# Substitutions in a minibinder for a DUF6378 protein

The target is a DUF6378 domain-containing protein from a marine sediment metagenome.

Target sequence: MGQKHIEFVFDDAKKTIIQRGEERDQPDGERTIPRCVTAFNAITGHKLSNCDGWLFMEVLKKCRSVQGAYKYDDYRDGLGYAALRAEEARMEEEERQSNATAEMPVLSEEDKRIKEQYGV

Starting binder sequence: RRRRRRDDEDSEEFRRRMRQLLRAAEIVARRMDEQGLDPDDDDDLLAVWFSAAEAFDDDEPLVV

The predicted pose of the binder on its target:
């Protein structure tokens, strides 16, 4: 009963995300990486989004995969972080579209910003 | 007065953030190998993000 390795890696990444979520999520449901991003921003003054936090972890795993000996986990974990980032990006896009419905999109904000700042 | 070139500003900000992120990740990955840190361990994950904070500050100044 052979499963192609590609299918195994996707299944393993999915299982790993679910398992880690059940073991590591805080009582309020917040995942660990977004909490790290919040602390990072507070300490450094940077304004990373949660999407940026997941992206950092993806890039970190890619760096590890080329800097050291082969470690399967670096590749599987990278897939997991990409999926979590995709979920975060979707939520951010939904929030952006909800705000756009309430206030004209980029065009309106730029016009208002210019009028407020410059007075013309 | 021309229309805001928000695409240009977003692209420049994106490139700056990506460069910072890549450089920080390269530094942190090397430190993890040197120190034997395991990103799958929650305590080591915190150390990863503290190391990232140092790497980000060394690369580019915070824009006011």
């Amino acid at each position: 009963m052979g499963q192609k390795h590609i299918e195994f890696v996707f299944d393993d990444a999915k299982k790993t995300i679910i398992q880690r979520g059940e073991e590591r999520d805080q009582p309020d449901g917040e995942r660990t990486i977004p909490r790290c991003v919040t602390a990072f921003n507070a300490i450094t003054g940077h304004k990373l989004s949660n999407c940026d936090g997941w992206l950092f972890m993806e890039v970190l795993k890619k760096c590890r995969s080329v800097q050291g000996a082969y470690k399967y986990d670096d590749y599987r974990d990278g897939l997991g972080y990409a999926a979590l980032r995709a979920e975060e990006a979707r939520m951010e896009e939904e929030e952006r579209q909800s705000n756009a419905t309430a206030e004209m999109p980029v065009l309106s904000e730029e016009d208002k910003r210019i009028k407020e700042q410059y007075g013309v | 007065r021309r229309r805001r070139r928000r695409d240009d500003e977003d692209s420049e900000e994106f490139r700056r953030r990506m460069r910072q992120l890549l450089r920080a990740a390269e530094i942190v990955a090397r430190r993890m190998d040197e120190q034997g840190l395991d990103p799958d361990d929650d305590d080591d994950l915190l150390a990863v993000w503290f190391s990232a904070a140092e790497a980000f500050d060394d690369d580019e100044p915070l824009v006011v």

All structures and binding outcomes here are computed rather than measured, so experiments might show something different.

## Trial 1

Problem: The starting binder is the first reference. Its loop residue Arg6 has no steady target contact, while its Phe56, in helix 2, rests against target Phe40 and His46. Do Arg6→Pro and Phe56→Leu compromise predicted recognition of the target?

Solution: No, predicted recognition is about the same, and the reference stays. Leu56 keeps the contact with target Phe40 but loses His46, which suggests that a smaller hydrophobic side chain can serve here.

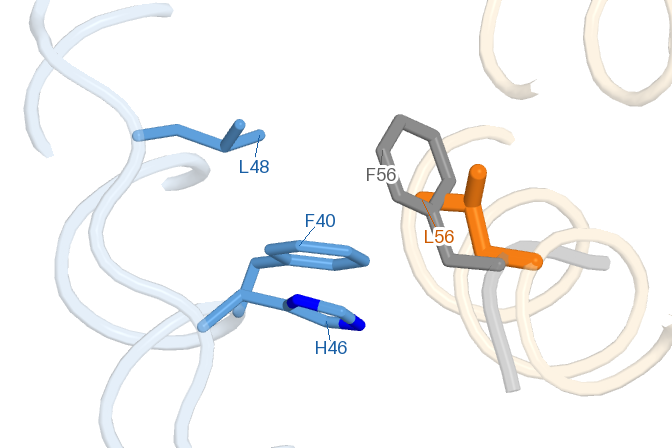
Binder Phe56→Leu, with the old side chain in gray, the new one in orange, and target Phe40, His46 and Leu48 in blue. Each close-up shows one of several predicted models, with close polar atoms joined by dashes; only those that persist from model to model count as bonds in the text.

## Trial 2

Problem: Binder Leu21, in helix 1, lies against target Leu55, Phe56 and Val59. Binder Pro39, in the loop between the helices, grazes target Lys61 and Arg64. Does the variant with Leu21→Phe and Pro39→Tyr enhance modelled binding?

Solution: No, modelled binding is essentially unaltered, and neither substitution is kept. Phe21 reaches target Leu48 and Asp52 while losing Val59. Tyr39 meets target Met57, Leu60 and Lys61 and makes a backbone hydrogen bond with Arg24. Touching more of the target brings no clear benefit here.

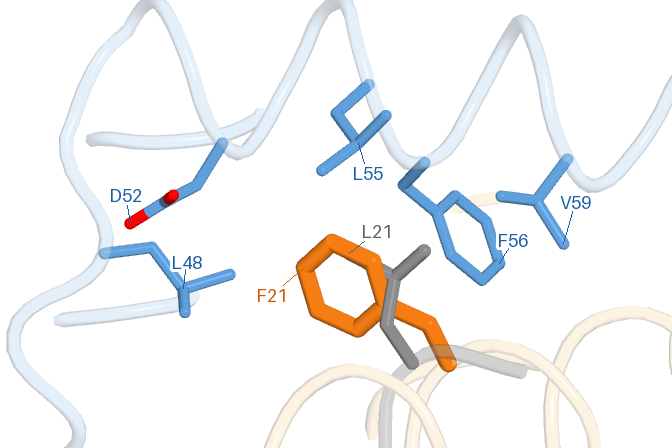
Binder Leu21→Phe beside target Leu48, Asp52, Leu55, Phe56 and Val59.

## Trial 3

Problem: Binder Ala25, in helix 1, sits against target Phe56 and Val59, while binder Leu46, in helix 2, has no stable contact. I'd welcome your opinion: do Ala25→Val and Leu46→Arg push predicted affinity up or down?

Solution: Far down, in the prediction, so the reference stands. The variant cannot be placed reliably on the target, leaving no contacts to interpret. Branched valine may crowd a space that fits alanine, but the new arginine could also be responsible.

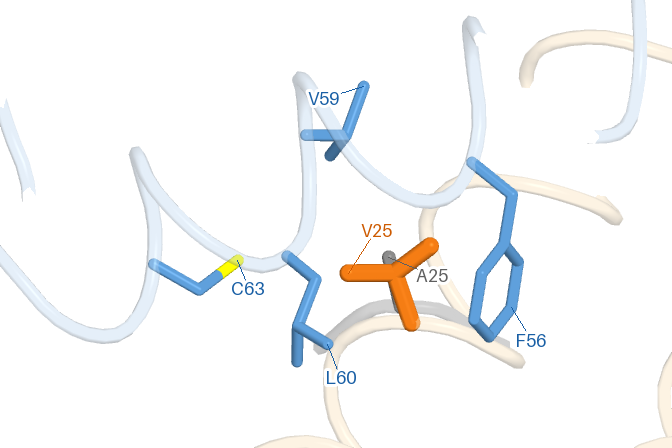
Binder Ala25→Val beside target Phe56, Val59, Leu60 and Cys63.

## Trial 4

Problem: In binder helix 1, Ala29 touches target Cys63 and Arg64, and Met32 touches target Leu60 and Arg64. May I ask whether Ala29→Ser with Met32→Val is bad news for predicted binding?

Solution: No, it's good news: predicted binding improves, and this variant becomes the reference. Ser29 makes a backbone hydrogen bond with target Arg64 and a hydrogen bond with Gln67, while Val32 only brushes target Arg64.

Elsewhere, binder Pro39 settles against target Arg64, and binder Asp42 hydrogen-bonds to target Thr32. Binder Arg30 loses its backbone bond to target Gln67, and binder Asp40 its salt bridge to target Arg20. A small hydroxyl plausibly suits this polar patch, though the two substitutions' effects cannot be separated.

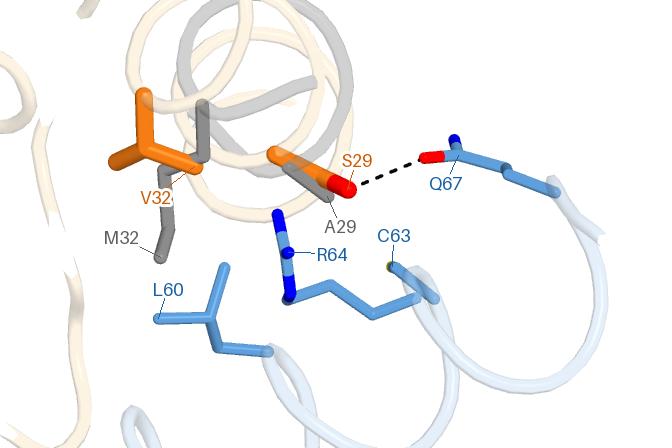
Binder Ala29→Ser and Met32→Val with target Leu60, Cys63, Arg64 and Gln67.

## Trial 5

Problem: Binder Asp40, in the connecting loop, now forms a salt bridge with target Lys61, close to the target's negative Asp73 and Asp77. Binder Val48, in helix 2, skims target Leu60. I'm worried Asp40→Asn and Val48→Ile might wreck predicted binding. Should I be?

Solution: Yes, binding is predicted to worsen, and the reference is retained. Asn40 lies against target Arg20, hydrogen-bonds to it and makes a backbone bond with target Arg24. Ile48 still only skims target Leu60. The neutral amide's bonds may not make up for the lost salt bridge.

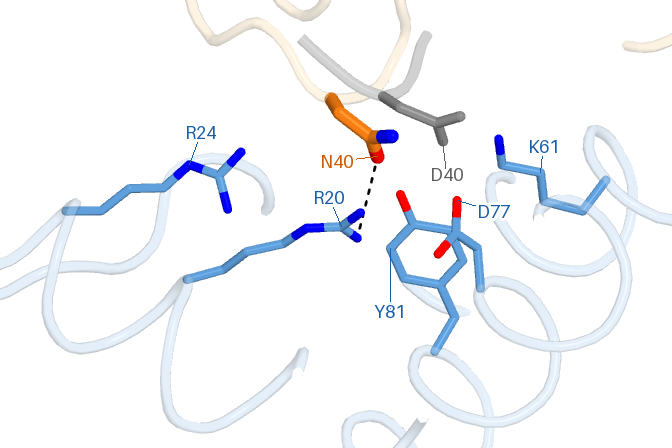
Binder Asp40→Asn among target Arg20, Arg24, Lys61, Asp77 and Tyr81.

## Trial 6

Problem: In binder helix 1, Glu26 lightly touches target Cys63 and Gln67, and Val28 nestles against target Phe56 and Leu60. Would Glu26→Arg with Val28→Leu be a step backward for this binder?

Solution: Yes, computed binding worsens sharply, and both are discarded. No dependable bound structure emerges. Leucine may be too long for valine's place, or the charge reversal may be unfavorable so near target Arg64.

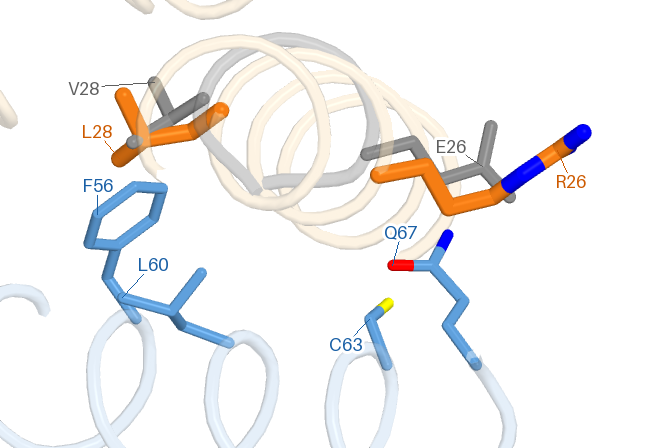
Binder Val28→Leu and Glu26→Arg with target Phe56, Leu60, Cys63 and Gln67.

## Trial 7

Problem: Also in binder helix 1, Ala24 grazes target Phe56, and Ser29 hydrogen-bonds with target Arg64 and Gln67. Do Ala24→Tyr and Ser29→Glu compromise predicted recognition?

Solution: Yes, predicted recognition is severely compromised, and the reference holds. The binder's position is too uncertain to assign contacts. Both substitutions enlarge small residues next to the target, so crowding is a reasonable guess.

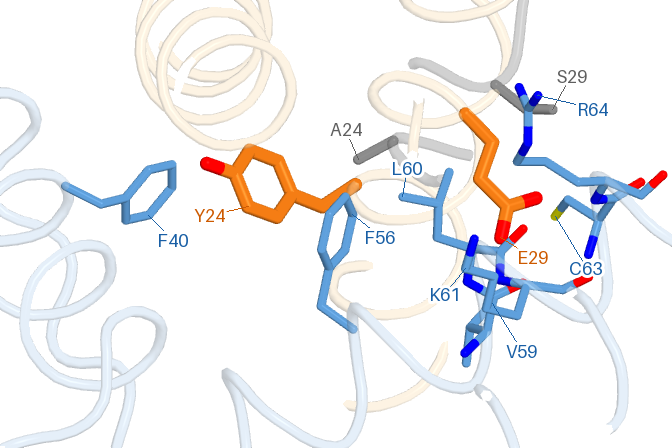
Binder Ser29→Glu and Ala24→Tyr, overlaid on the reference pose, near target Phe56, Leu60, Cys63 and Arg64.

## Trial 8

Problem: Binder Arg17, in helix 1, forms a salt bridge with target Asp52, and binder Ser29 bonds with target Arg64 and Gln67. Does the variant with Arg17→Glu and Ser29→Asp enhance modelled binding?

Solution: No, it greatly reduces modelled binding and is set aside. Without a trustworthy complex, the cause is uncertain. Glu17 could repel target Asp52, and binder position 29 may not accommodate a carboxylate, even with positive target Arg64 nearby.

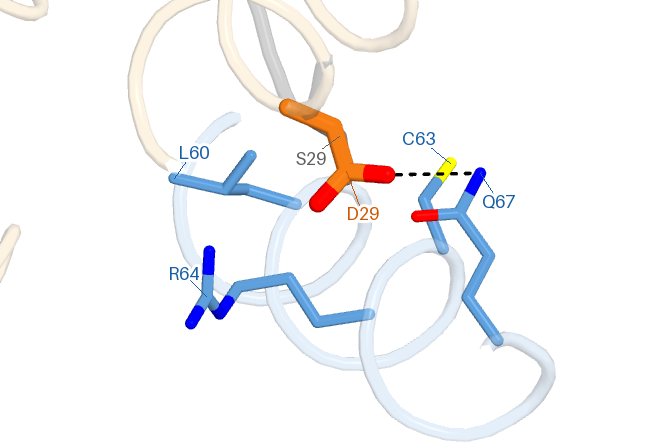
Binder Ser29→Asp beside target Leu60, Cys63, Arg64 and Gln67.

## Trial 9

Problem: Binder Arg17 pairs with target Asp52, while Val64, at the binder's C-terminus, has no lasting contact. In your opinion, do Arg17→Asn and Val64→Leu push predicted affinity up or down?

Solution: Neither direction, the prediction suggests, so the reference is unchanged. Asn17 loses steady contact with the target. Leu64 reaches target Asp52, and binder Leu62 gains contacts with target His46 and Leu48. Either the salt bridge is dispensable or the new contacts offset its loss.

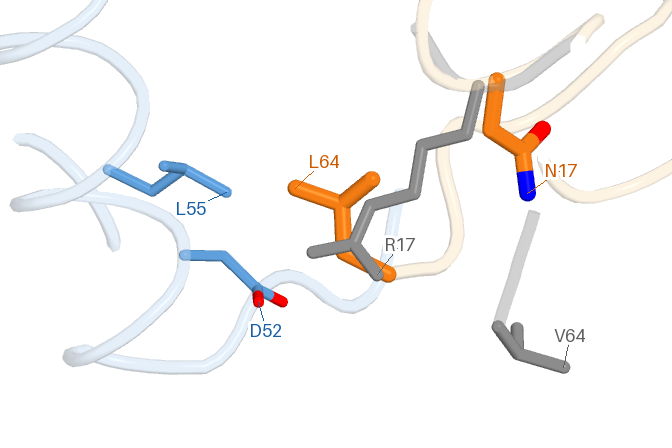
Binder Val64→Leu and Arg17→Asn near target Asp52 and Leu55, with the old binder overlaid on the new pose.

## Trial 10

Problem: The binder's N-terminal Arg1 has no steady partner, and its Leu21 lies against target Leu55, Phe56 and Val59. If you don't mind my asking, is Arg1→Asn with Leu21→Ile bad news for predicted binding?

Solution: No, it's good news for predicted binding, and both substitutions enter the reference. Asn1 has no steady partner either, Ile21 touches the same residues as leucine did, and binder Ala25 gains contact with target Leu60. Isoleucine's shape may seat helix 1 better, but the contacts explain little and an effect of Asn1 remains possible.

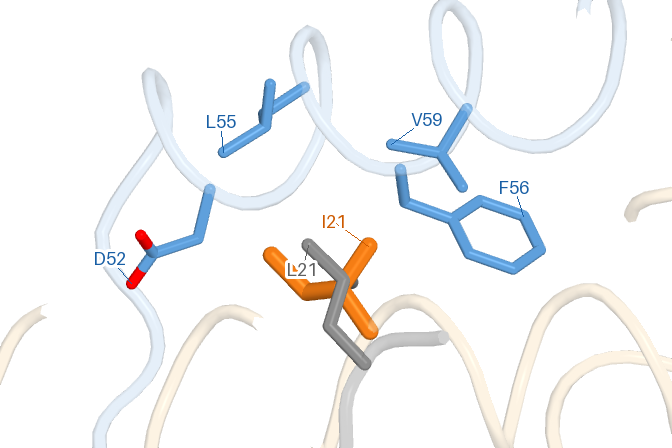
Binder Leu21→Ile beside target Asp52, Leu55, Phe56 and Val59.

## Trial 11

Problem: Binder Asp33, in helix 1, forms a salt bridge with target Arg64. In this reference, binder Asp40 pairs with target Lys71, near target Asp73. Should I worry that Asp33→Arg and Asp40→Asn might wreck predicted binding?

Solution: Yes, binding is predicted to be far weaker, and the reference stays. No reliable binding arrangement is found. Arg33 would put a positive charge by target Arg64, and Asn40 removes another salt-bridging group, so poorer charge matching is a likely cause.

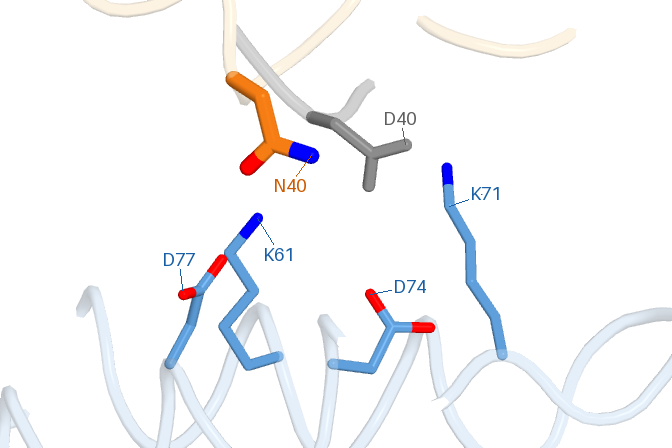
Binder Asp40→Asn, overlaid on the reference pose, with target Lys61, Lys71, Asp74 and Asp77.

## Trial 12

Problem: Binder Asp40 pairs with target Lys71, and binder Leu45, in helix 2, just reaches target Met57. Would Asp40→Gln with Leu45→Met be a step backward?

Solution: Yes, expected binding worsens greatly, and neither is kept. Yet Gln40 hydrogen-bonds to target Arg20 and Tyr81, and Met45 fits against target Thr32, Ile33, Cys36 and Met57. Binder Pro39 does lose contact with target Arg64. The added contacts do not explain the decline, but the missing charge at binder position 40 might.

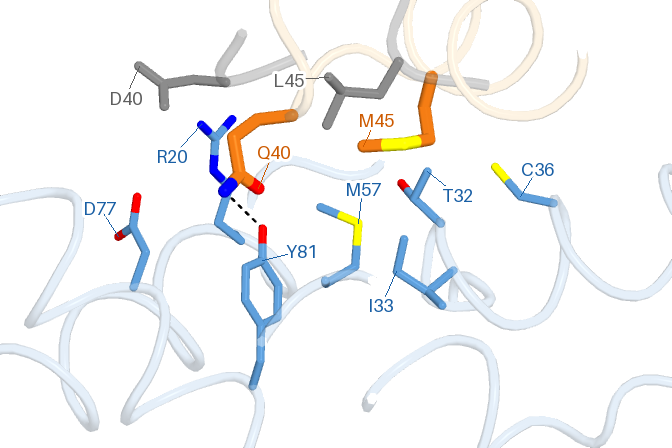
Binder Asp40→Gln and Leu45→Met near target Arg20, Thr32, Ile33, Cys36, Met57 and Tyr81, with the old binder overlaid on the new pose.

## Trial 13

Problem: Binder Leu22, in helix 1, brushes target Val59 and Cys63. Binder Asp42, in helix 2, lies against target Arg24 and forms a salt bridge with it. Do Leu22→Tyr and Asp42→Ser compromise predicted recognition?

Solution: No, predicted recognition improves, making this the reference. Tyr22 rests on target Val59, and Ser42 stays against target Arg24 without the salt bridge. Binder Ile21 trades target Val59 for Asp52, binder Pro39 meets target Leu60, and binder Asp40 is no longer near target Asp73. The gain could come from fuller packing by the ring, a better-placed loop, or both.

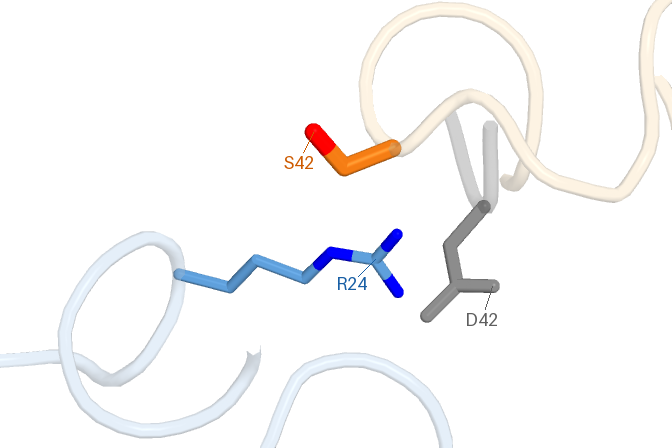
Binder Asp42→Ser beside target Arg24, with the old binder overlaid on the new pose.

## Trial 14

Problem: Binder Arg3, in the N-terminal loop, has no stable contact. Binder Asp40 now makes a salt bridge with target Lys61 and a backbone hydrogen bond with Arg24, near target Asp77. Does the variant with Arg3→Pro and Asp40→Asn enhance modelled binding?

Solution: No, modelled binding falls steeply, and the reference remains. Pro3 has no stable contact either. Asn40 keeps the backbone bond, but its link to target Lys61 becomes an ordinary hydrogen bond. This points to the charge as important, although an indirect effect of proline cannot be excluded.

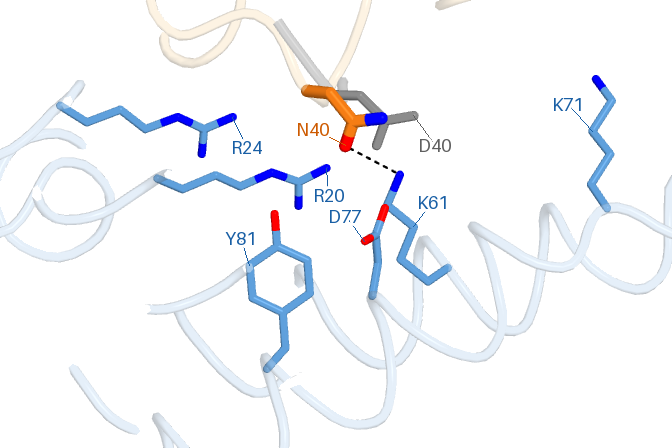
Binder Asp40→Asn among target Arg20, Arg24, Lys61, Lys71, Asp77 and Tyr81.

## Trial 15

Problem: Binder Asp33 and Asp40 pair with target Arg64 and Lys61, respectively. With Tyr22 and Ser42 now in the binder, would you say Asp33→Arg and Asp40→Asn push predicted affinity up or down?

Solution: Predicted affinity goes far down, and the pair is dropped again. As in trial 11, no convincing complex forms in the prediction. The newer reference apparently cannot compensate for removing both acidic groups and adding a positive one.

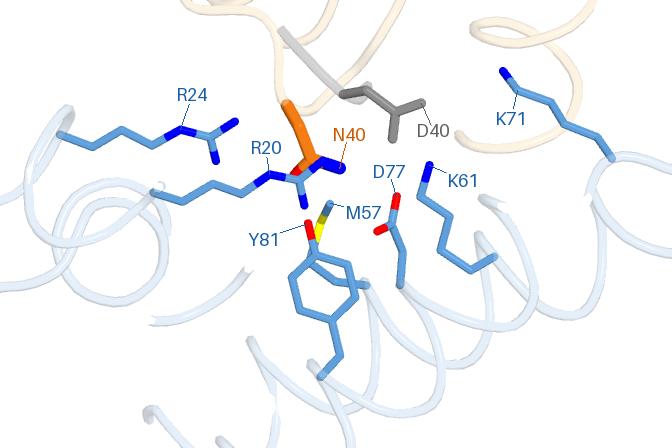
Binder Asp40→Asn, overlaid on the reference pose, near target Arg20, Arg24, Lys61 and Lys71.

## Trial 16

Problem: Binder Asp40 engages target Lys61 and Arg24, while binder Asp43, in helix 2, has no consistent contact. May I ask whether Asp40→Asn with Asp43→Glu is bad news for predicted binding?

Solution: Yes, it's bad news: predicted binding weakens, and the reference is kept. Asn40 touches target Arg20 and hydrogen-bonds with target Arg24, Asp77 and Tyr81, while Glu43 finds no steady partner. The salt bridge is gone, as is binder Ser29's backbone bond with target Arg64. Again, neutral hydrogen bonds seem a poor replacement for the charge.

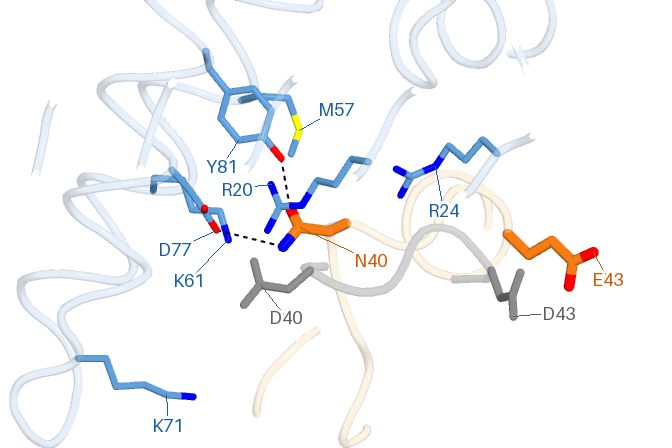
Binder Asp40→Asn and Asp43→Glu with target Arg20, Arg24, Lys61, Asp77 and Tyr81.

## What the predictions favor

The best design comes from trial 13 and is predicted to bind far better than the start. It carries Arg1→Asn, Leu21→Ile, Leu22→Tyr, Ala29→Ser, Met32→Val and Asp42→Ser.

Final binder sequence: NRRRRRDDEDSEEFRRRMRQIYRAAEIVSRRVDEQGLDPDDSDDLLAVWFSAAEAFDDDEPLVV

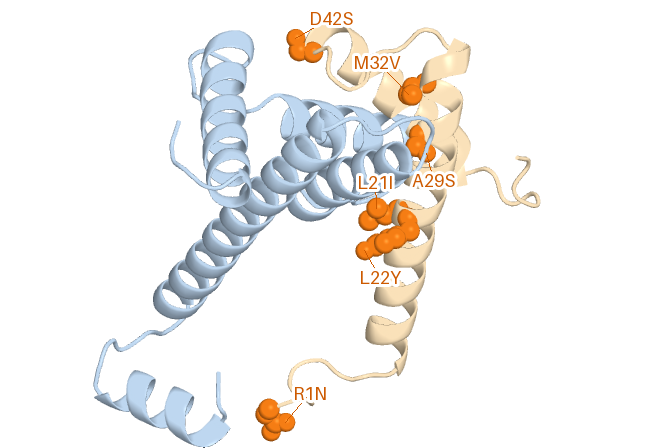
The whole final complex, with the target in pale blue, the binder in pale orange and side chains that differ from the start as orange spheres.

The predictions favor a closely fitted hydrophobic face on binder helix 1, where Met18, Ile21, Tyr22, Ala25 and Val28 cover target Leu55, Phe56, Val59 and Leu60. On binder helix 2, Trp49 lies among target Cys36, Val37, Phe40, Gly53, Phe56 and Met57, flanked by the binder's nonpolar Leu45, Phe50, Ala52, Ala53 and Phe56. Trp49 is never substituted, so its importance is inferred from contacts alone.

Around this core, the predictions favor a small polar residue at binder position 29, facing target Arg64 and Gln67. They also favor aspartates at binder positions 33 and 40, facing target Arg64 and Lys61. Asp40's partner varies between models and it is never changed alone, but every variant that neutralizes it fares worse. The salt bridges of binder Arg17 and Asp42 appear more expendable.

Because the substitutions come in pairs, the warnings are inferences. In the binder, the predictions argue against extra bulk at positions 24, 25 and 28, acids at 17 and 29, arginine at 26, 33 and 46, and, most consistently, a neutral amide at 40.